The target is an ABM domain-containing protein from Actinomycetota. Its site combines helices, strands and loops, with hydrophobic side chains lying among charged ones. The binder is a 124-residue nanobody with three binding loops, CDR1, CDR2 and CDR3.

Target sequence: MVITAIFEAKPGKADQLRKELENGARQSWQEAGVLSYAVHELSDKPGVFMNIEVYRDEDAFKSHLDSPHVKAFLGMLDDLLANPLTVYQARALFAGENPKSSI

Starting nanobody: QVQLQESGGGLVQAGGSLRLSCTTSGRLPFFYPVSWFRQAPGEEREFVGAISAEDDSTYYADSVKGRFTISRDNAKNTFYLQMNSLKTEDTAVYYCAAGFAGGFPRRPRMYNYWGQGTQVTVSS

Modelled complex:
């Protein structure tokens, strides 16, 4: 299961958001149900970040959302984000057909 | 995009009841809470209540607690706001909202998707 999340920092909050995204990534890498967790900053929009996340299944994503570290992070977002968090849930197409077809 | 449409607004006498509906364009992801907000003329949008997509837990503003109930019908992709014991101060435009609200259902700025609103008028 693929999750794409887009975080846009408030003016003056980009460095703090970047730090909290790093903390979140380091803890998410310890979760068995997280198969991939990659944080990106948009090249032409400093302070806008994009996570590409792969979970084993929907239950793994639910467990991730219920974890203390994710709850703590989500509690900060009202102070950090300029706009509502955008989250897309997707299924992989053509996964496993080629080494390049998987994230 | 998720699309929301409210219906069921109207004129009702104080002490009466009204049920609002919020129909979504499809089944929402389990992590998308649905909330009801209201706005009286000249006021900011006020939280009314929310239903968690995960476990159907409900949360209400103190001003409506015990009088309003939120429920859903997944087969119809519809959420309901049952309003009982209505008071004149309940007069407002009512909106449904959905999105990944980060576990903070009371904050309108945390929602990506909004309906157009439905007017509720409570007469004395």
């Amino acid at each position: 299961m693929v999750i794409t999340a887009i975080f846009e920092a408030k003016p003056g909050k980009a460095d703090q958001l970047r730090k909290e995204l790093e903390n979140g990534a380091r803890q998410s890498w310890q979760e068995a149900g997280v198969l991939s967790y990659a944080v990106h900053e948009l090249s032409d929009k400093p302070g806008v970040f994009m996570n590409i996340e792969v979970y084993r299944d929907e239950d793994a994503f639910k467990s991730h959302l219920d974890s203390p570290h994710v709850k703590a992070f989500l509690g900060m977002l009202d102070d950090l984000l300029a706009n509502p968090l955008t989250v897309y849930q997707a299924r992989a197409l053509f996964a496993g057909e080629n080494p390049k077809s998987s994230i | 995009q998720v699309q929301l449409q409210e219906s069921g607004g109207g004129l009702v006498q104080a002490g009466g009841s009204l049920r609002l509906s919020c129909t979504t364009s499809g089944r929402l992801p389990f992590f998308y809470p649905v909330s009801w907000f209201r706005q009286a003329p000249g006021e900011e949008r006020e939280f009314v209540g929310a239903i968690s997509a995960e476990d159907d837990s409900t949360y209400y503003a103190d001003s409506v607690k015990g009088r309003f109930t939120i429920s859903r019908d997944n087969a119809k992709n519809t959420f309901y706001l049952q309003m009982n014991s209505l008071k004149t101060e309940d007069t407002a435009v009512y909106y449904c909202a959905a999105g990944f609200a980060g576990g903070f259902p009371r904050r309108p700025r945390m929602y990506n998707y909004w309906g157009q609103g439905t007017q509720v008028t409570v007469s004395s």

Numbering runs sequentially along each chain and follows no antibody scheme. Every structure and outcome here is computed, and none has been confirmed by experiment.

## Round 1

Problem: The starting nanobody is our first working design. What do the CDR1 swaps P29L and Y32N do to it?

Solution: They are predicted to weaken binding and are dropped. Beforehand, binder Pro29 grazes target Gln89, and binder Tyr32 hydrogen-bonds to the backbone of target Val87. The shorter asparagine may not reach that far, but the variant cannot be placed reliably.

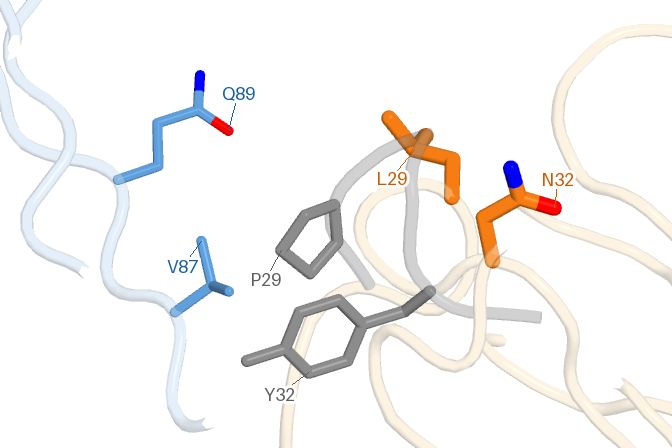
P29L and Y32N laid onto the earlier pose near target Val87 and Gln89, with old side chains gray, new ones orange and target residues blue. In every panel, a dashed line is a polar contact in that particular model; the discussion ignores those that don't recur across predictions.

## Round 2

Problem: How does CDR3 take F100E, F104K, R109Y and M110Y?

Solution: Predicted binding weakens, and no dependable pose emerges. Binder Phe100 normally rests against target Leu65, Leu74, Leu85 and Val87, and binder Phe104 against target Leu74 and Gly75. Charges probably suit this greasy surface poorly. The swaps also remove binder Arg109 and Met110, both partners of target Asp78.

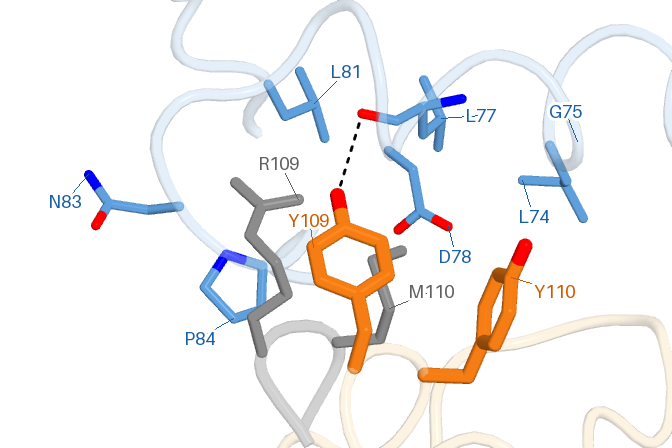
R109Y and M110Y near target Leu77, Asp78 and Leu81.

## Round 3

Problem: What follows from P33T in CDR1 with A101V, F104S and P108A in CDR3?

Solution: The set is predicted to strengthen binding greatly and becomes the working design. Binder Ser104 gives up phenylalanine's packing on target Leu74 and Gly75 and just brushes Asp78, while binder Met110 gains target Leu77. The other three positions have no lasting contact before or after, so the contacts leave this large gain unexplained.

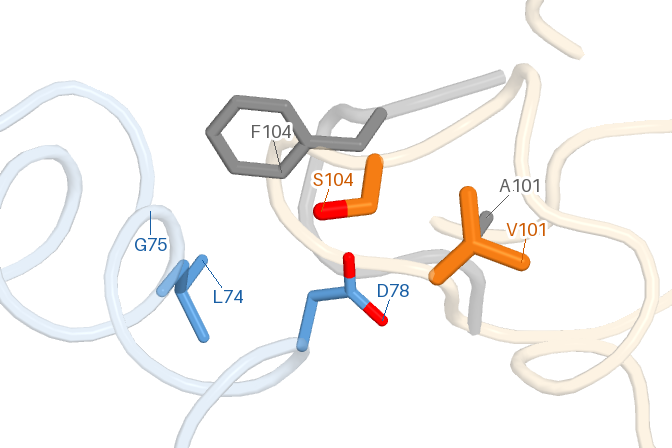
F104S and A101V near target Leu74, Gly75 and Asp78.

## Round 4

Problem: What happens with S104A, R109T, Y111L and N112S, all in CDR3?

Solution: Binding is predicted to be much weaker. Binder Arg109 forms a salt bridge with target Asp78 and hydrogen-bonds to the target backbone at Asp78, Leu81 and Ala82. The short threonine bonds only to Asp78, which is probably the main cost. Binder position 104 loses just a faint contact, and positions 111 and 112 keep theirs.

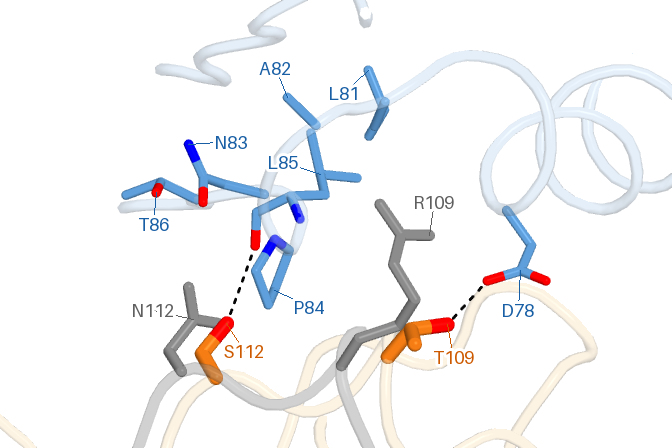
R109T and N112S near target Asp78, Leu81, Ala82 and Leu85.

## Round 5

Problem: F31E, E54Q, G103S and R109Q span all three loops. What is their effect?

Solution: They are predicted to weaken binding sharply, leaving the pose uncertain. Binder Phe31 ordinarily lies against target Ile3, Phe61, Leu65, Val87 and Gln89, a mostly nonpolar patch where glutamate would likely be costly to bury. The neutral glutamines also cannot keep the salt bridges to target Lys62 and Asp78.

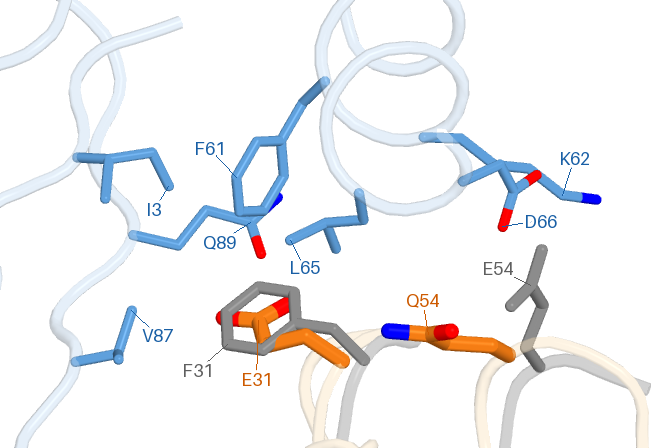
F31E and E54Q near target Ile3, Phe61, Lys62 and Val87.

## Round 6

Problem: How do S52R, A53L and E54I in CDR2 fare alongside P105I in CDR3?

Solution: Predicted binding strengthens, and all four join the working design. Binder Ile54 still leans on target Lys62, giving up a salt bridge but also a negative charge near target Asp66. The other swapped residues make no stable contact.

Elsewhere, binder Ser104 gains a backbone hydrogen bond with target Asp78. The binder also loses Phe31's packing on target Leu65, Tyr32's bond to target Val87 and Arg109's salt bridge. This mixed exchange points to no clear cause.

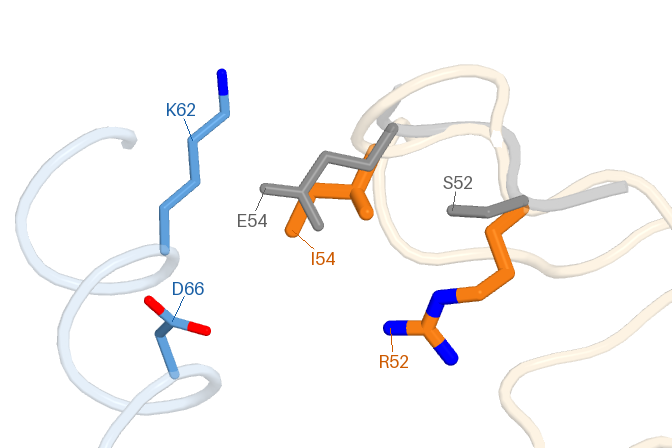
E54I and S52R near target Lys62 and Asp66.

## Round 7

Problem: What if L53A, I54E, S104F and I105P restore four starting residues?

Solution: A large loss of binding is predicted. Binder Glu54 fails to keep isoleucine's contact with target Lys62, and binder Phe104 loses serine's bond with target Asp78. Positions 53 and 105 of the binder stay out of steady contact. Its Arg109 and Met110 renew contacts around target Asp78, apparently without compensating.

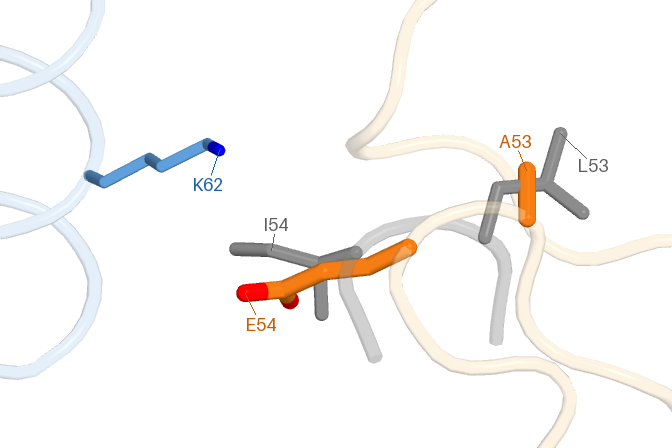
I54E and L53A near target Lys62.

## Round 8

Problem: What comes of F30Y in CDR1 with F100L, G103R and R107F in CDR3?

Solution: Modelled binding falls steeply, with no trustworthy pose. Tyrosine adds a hydroxyl where binder Phe30 meets target Glu58, Phe61 and Lys62, and leucine offers less surface than binder Phe100. Arginine may crowd the spot held by binder Gly103, while binder Arg107 gives way to an uncharged ring beside target Asp78. Any of these could contribute.

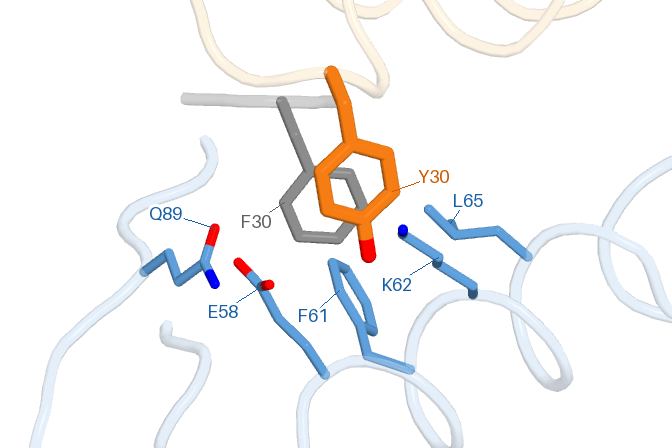
F30Y near target Glu58, Phe61 and Lys62.

## Round 9

Problem: Three aromatic swaps, Y32F, L53W and I54Y, come with S104G. Which way does binding move?

Solution: It is predicted to weaken. Binder Tyr54 only skims target Lys62 and Asp66, where isoleucine sat against the lysine. Binder Phe32, Trp53 and Gly104 make no persistent contact, so the light touch on target Val87 and the bond from position 104 to target Asp78 disappear. The new rings seem to find little to rest on.

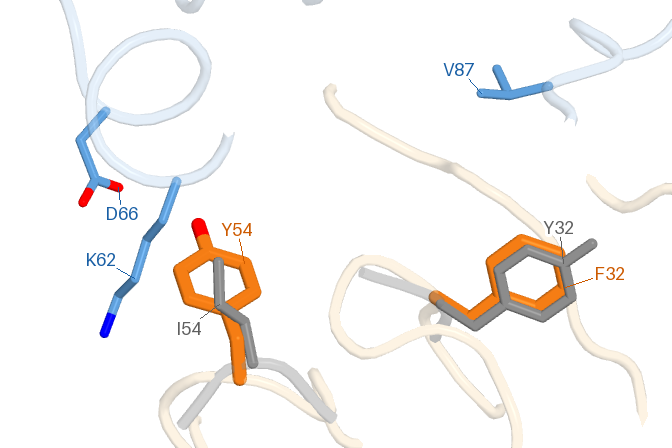
I54Y and Y32F near target Lys62, Asp66 and Val87.

## Round 10

Problem: What do F31I in CDR1 and S104D in CDR3 do together?

Solution: The pair is predicted to weaken binding. Binder Ile31 keeps target Phe61, Val87 and Gln89 but misses Ile3, suggesting that the ring's reach matters. Binder Asp104 loses the bond with target Asp78, whose like charge may repel it. New contacts from binder Phe30 and Arg109 do not appear to make up the difference.

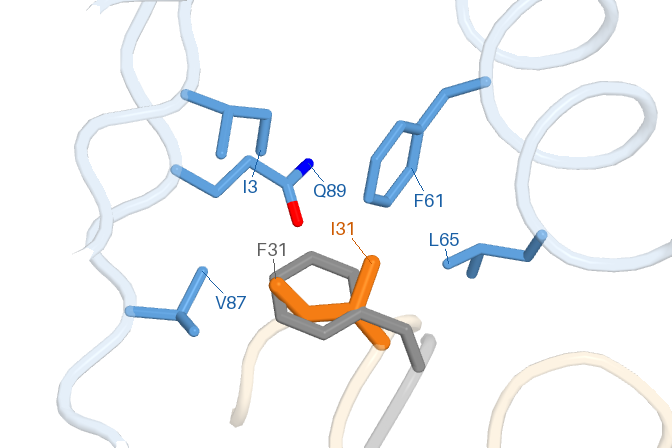
F31I near target Ile3, Phe61, Val87 and Gln89.

## Round 11

Problem: How does the design respond to F30W, G102S, R109G and Y111F?

Solution: Predicted binding becomes far weaker. Binder Trp30 and Phe111 keep their predecessors' partners, and binder Ser102 settles against target Leu74 and Leu77. Binder Gly109, however, loses arginine's bonds to the target backbone at Asp78 and Leu81, and binder Ser104 loses its bond too. Removing arginine is the likeliest cause, though it is not tested alone.

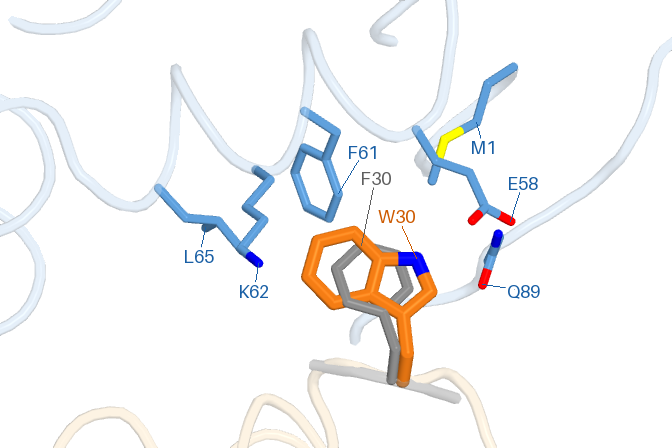
F30W near target Glu58, Phe61 and Lys62.

## Round 12

Problem: What about two tryptophans, Y32W in CDR1 and N112W in CDR3?

Solution: They are predicted to weaken binding greatly. Binder Trp32, like tyrosine, merely grazes target Val87. Binder Trp112 lies against target Pro84 but forfeits asparagine's hydrogen bond to the backbone of target Leu85. A small polar group seems to suit that backbone better than a bulky ring.

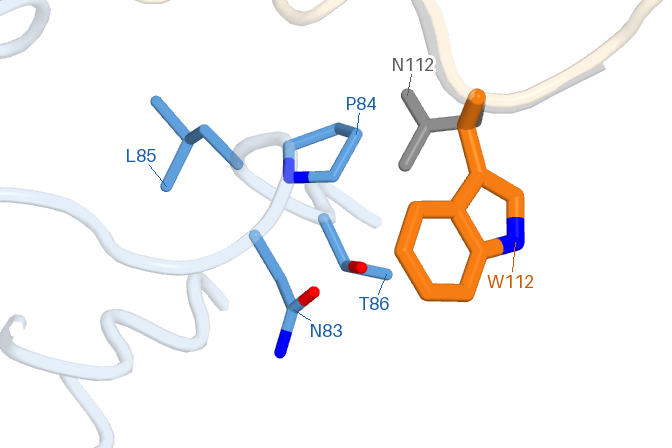
N112W near target Pro84 and Leu85.

## Round 13

Problem: What results from P29G in CDR1 plus R52S, D55G and S57N in CDR2?

Solution: Weaker binding is predicted. Of the four binder residues, only Pro29 had even a light contact, with target Gln89, and glycine loses it. Yet binder Phe31 lets go of target Ile3, binder Ile54 leaves target Lys62, and binder Ser104 loses its bond, although Arg109 and Met110 gain contacts. The glycines may loosen the loops.

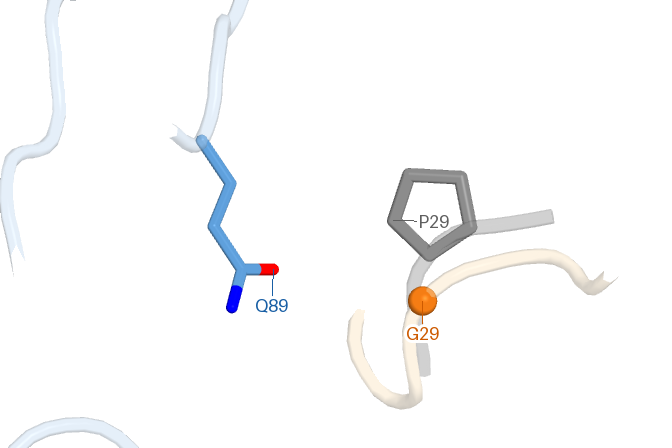
P29G near target Gln89.

## Round 14

Problem: Where do F31Y, F100H, S104G and Y111I lead?

Solution: They lead to much weaker predicted binding. Binder His100 hydrogen-bonds to the target backbone at Leu85 and Val87 but abandons phenylalanine's packing on target Leu65, Leu74 and Leu85. Binder Tyr31 loses target Ile3, binder Gly104 loses serine's bond, and binder Ile111 still brushes target Pro84. The new polar bonds probably cannot replace the lost hydrophobic cover.

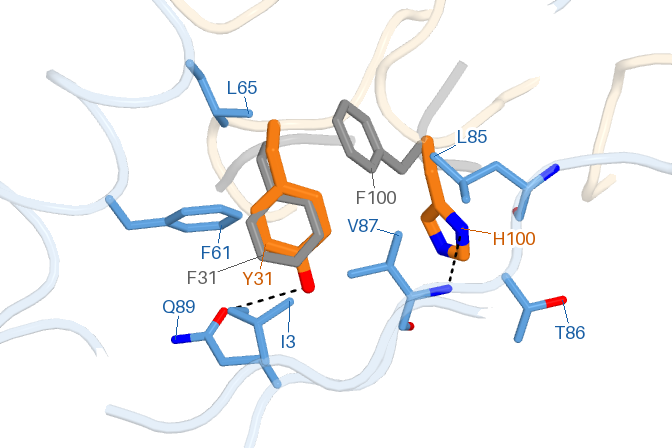
F31Y and F100H near target Ile3, Leu65, Leu85 and Val87.

## Round 15

Problem: What is the effect of pairing I54E with S104Y?

Solution: Predicted binding is essentially unchanged, so the working design stays. Binder Glu54 regains its salt bridge to target Lys62, along with the like charge near target Asp66. Binder Tyr104 packs against target Gly75 and Asp78 and bonds to their backbone. The contacts lost in round 6 return, while binder Arg107 stops packing on target Asp78. Extra contacts need not bring a net gain.

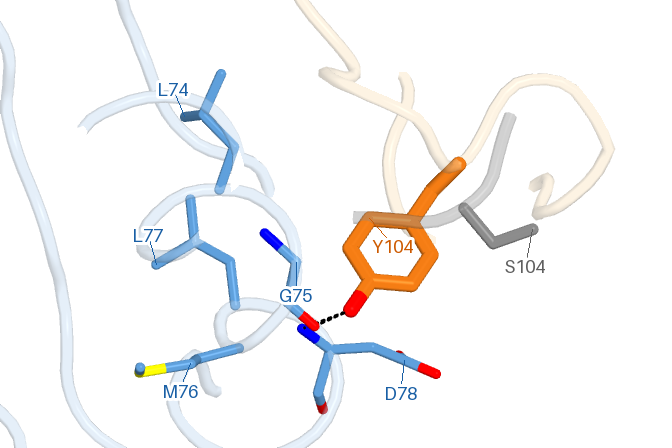
S104Y near target Gly75 and Asp78.

## Round 16

Problem: How do F30R, G103L, S104K and R109Y turn out?

Solution: They are predicted to weaken binding severely, and the pose is unresolved. Positive charges might seem to suit target Glu58 and Asp78. However, the set removes binder Phe30's ring from target Phe61 and takes away binder Arg109, which bonds to the target backbone. Those losses plausibly outweigh any attraction.

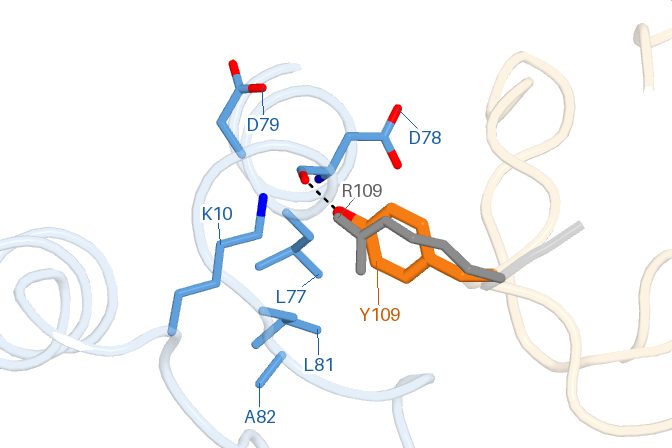
R109Y near target Lys10, Asp78 and Leu81.

## Round 17

Problem: What happens when P29L in CDR1 accompanies G102Y in CDR3?

Solution: The pair is predicted to strengthen binding and is kept. Binder Leu29 packs against target Gln89, which proline only grazed. Binder Tyr102 replaces glycine's faint contacts with packing on target Leu65 and Leu74, probably burying more hydrophobic surface.

Binder Phe30 trades target Phe61 for Gln89, and binder Ser104 loses its bond. Binder Arg109 recovers its salt bridge and its bond to target Ala82. Neither swap can take sole credit, and P29L fared differently beside Y32N in round 1.

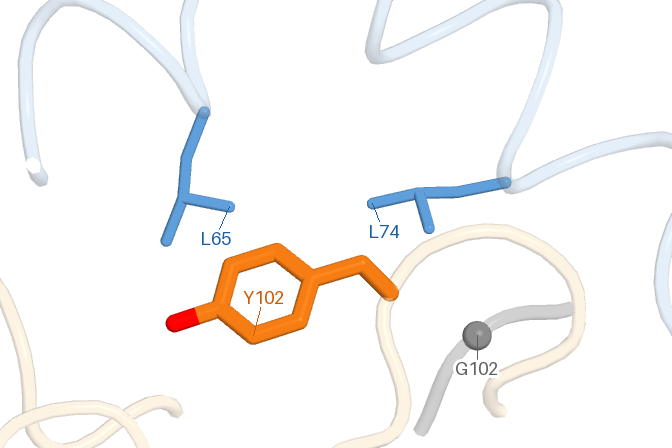
G102Y near target Leu65 and Leu74, with the old binder laid onto the new pose.

## What this target wants

The best design carries the swaps of rounds 3, 6 and 17 and is predicted to bind far more strongly than the start, with a confidently modelled interface.

Final nanobody: QVQLQESGGGLVQAGGSLRLSCTTSGRLLFFYTVSWFRQAPGEEREFVGAIRLIDDSTYYADSVKGRFTISRDNAKNTFYLQMNSLKTEDTAVYYCAAGFVYGSIRRARMYNYWGQGTQVTVSS

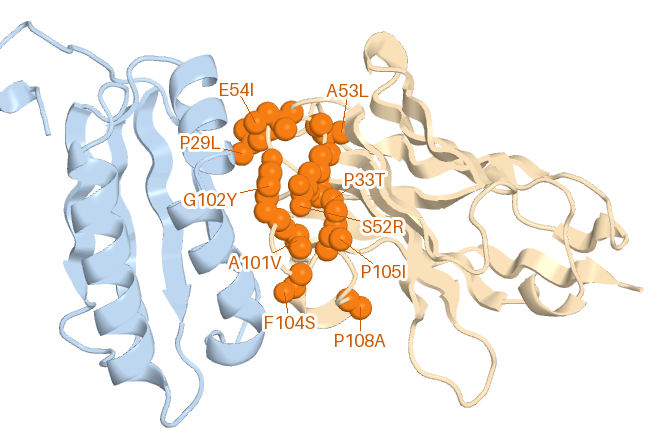
The whole final complex, with the target pale blue, the binder pale orange and side chains that differ from the start as orange spheres.

The predictions favor aromatic cover of the hydrophobic surface: binder Phe31 on target Ile3, Phe61 and Val87, and binder Phe100 and Tyr102 on target Leu65 and Leu74. The binder's nonpolar Leu29, Phe30, Ile54 and Met110 add further packing.

They also favor the binder's Arg107 and Arg109 as partners for target Asp78, with the long Arg109 and the compact Asn112 donating hydrogen bonds to the target backbone. Binder positions 54 and 104 allow some choice, since glutamate with tyrosine does about as well as isoleucine with serine.

The predictions disfavor sets that put charged, more polar or smaller residues at binder positions 31 and 100, replace Arg109, or put tryptophan at 112. Because every round changes several residues, each of these preferences remains an inference.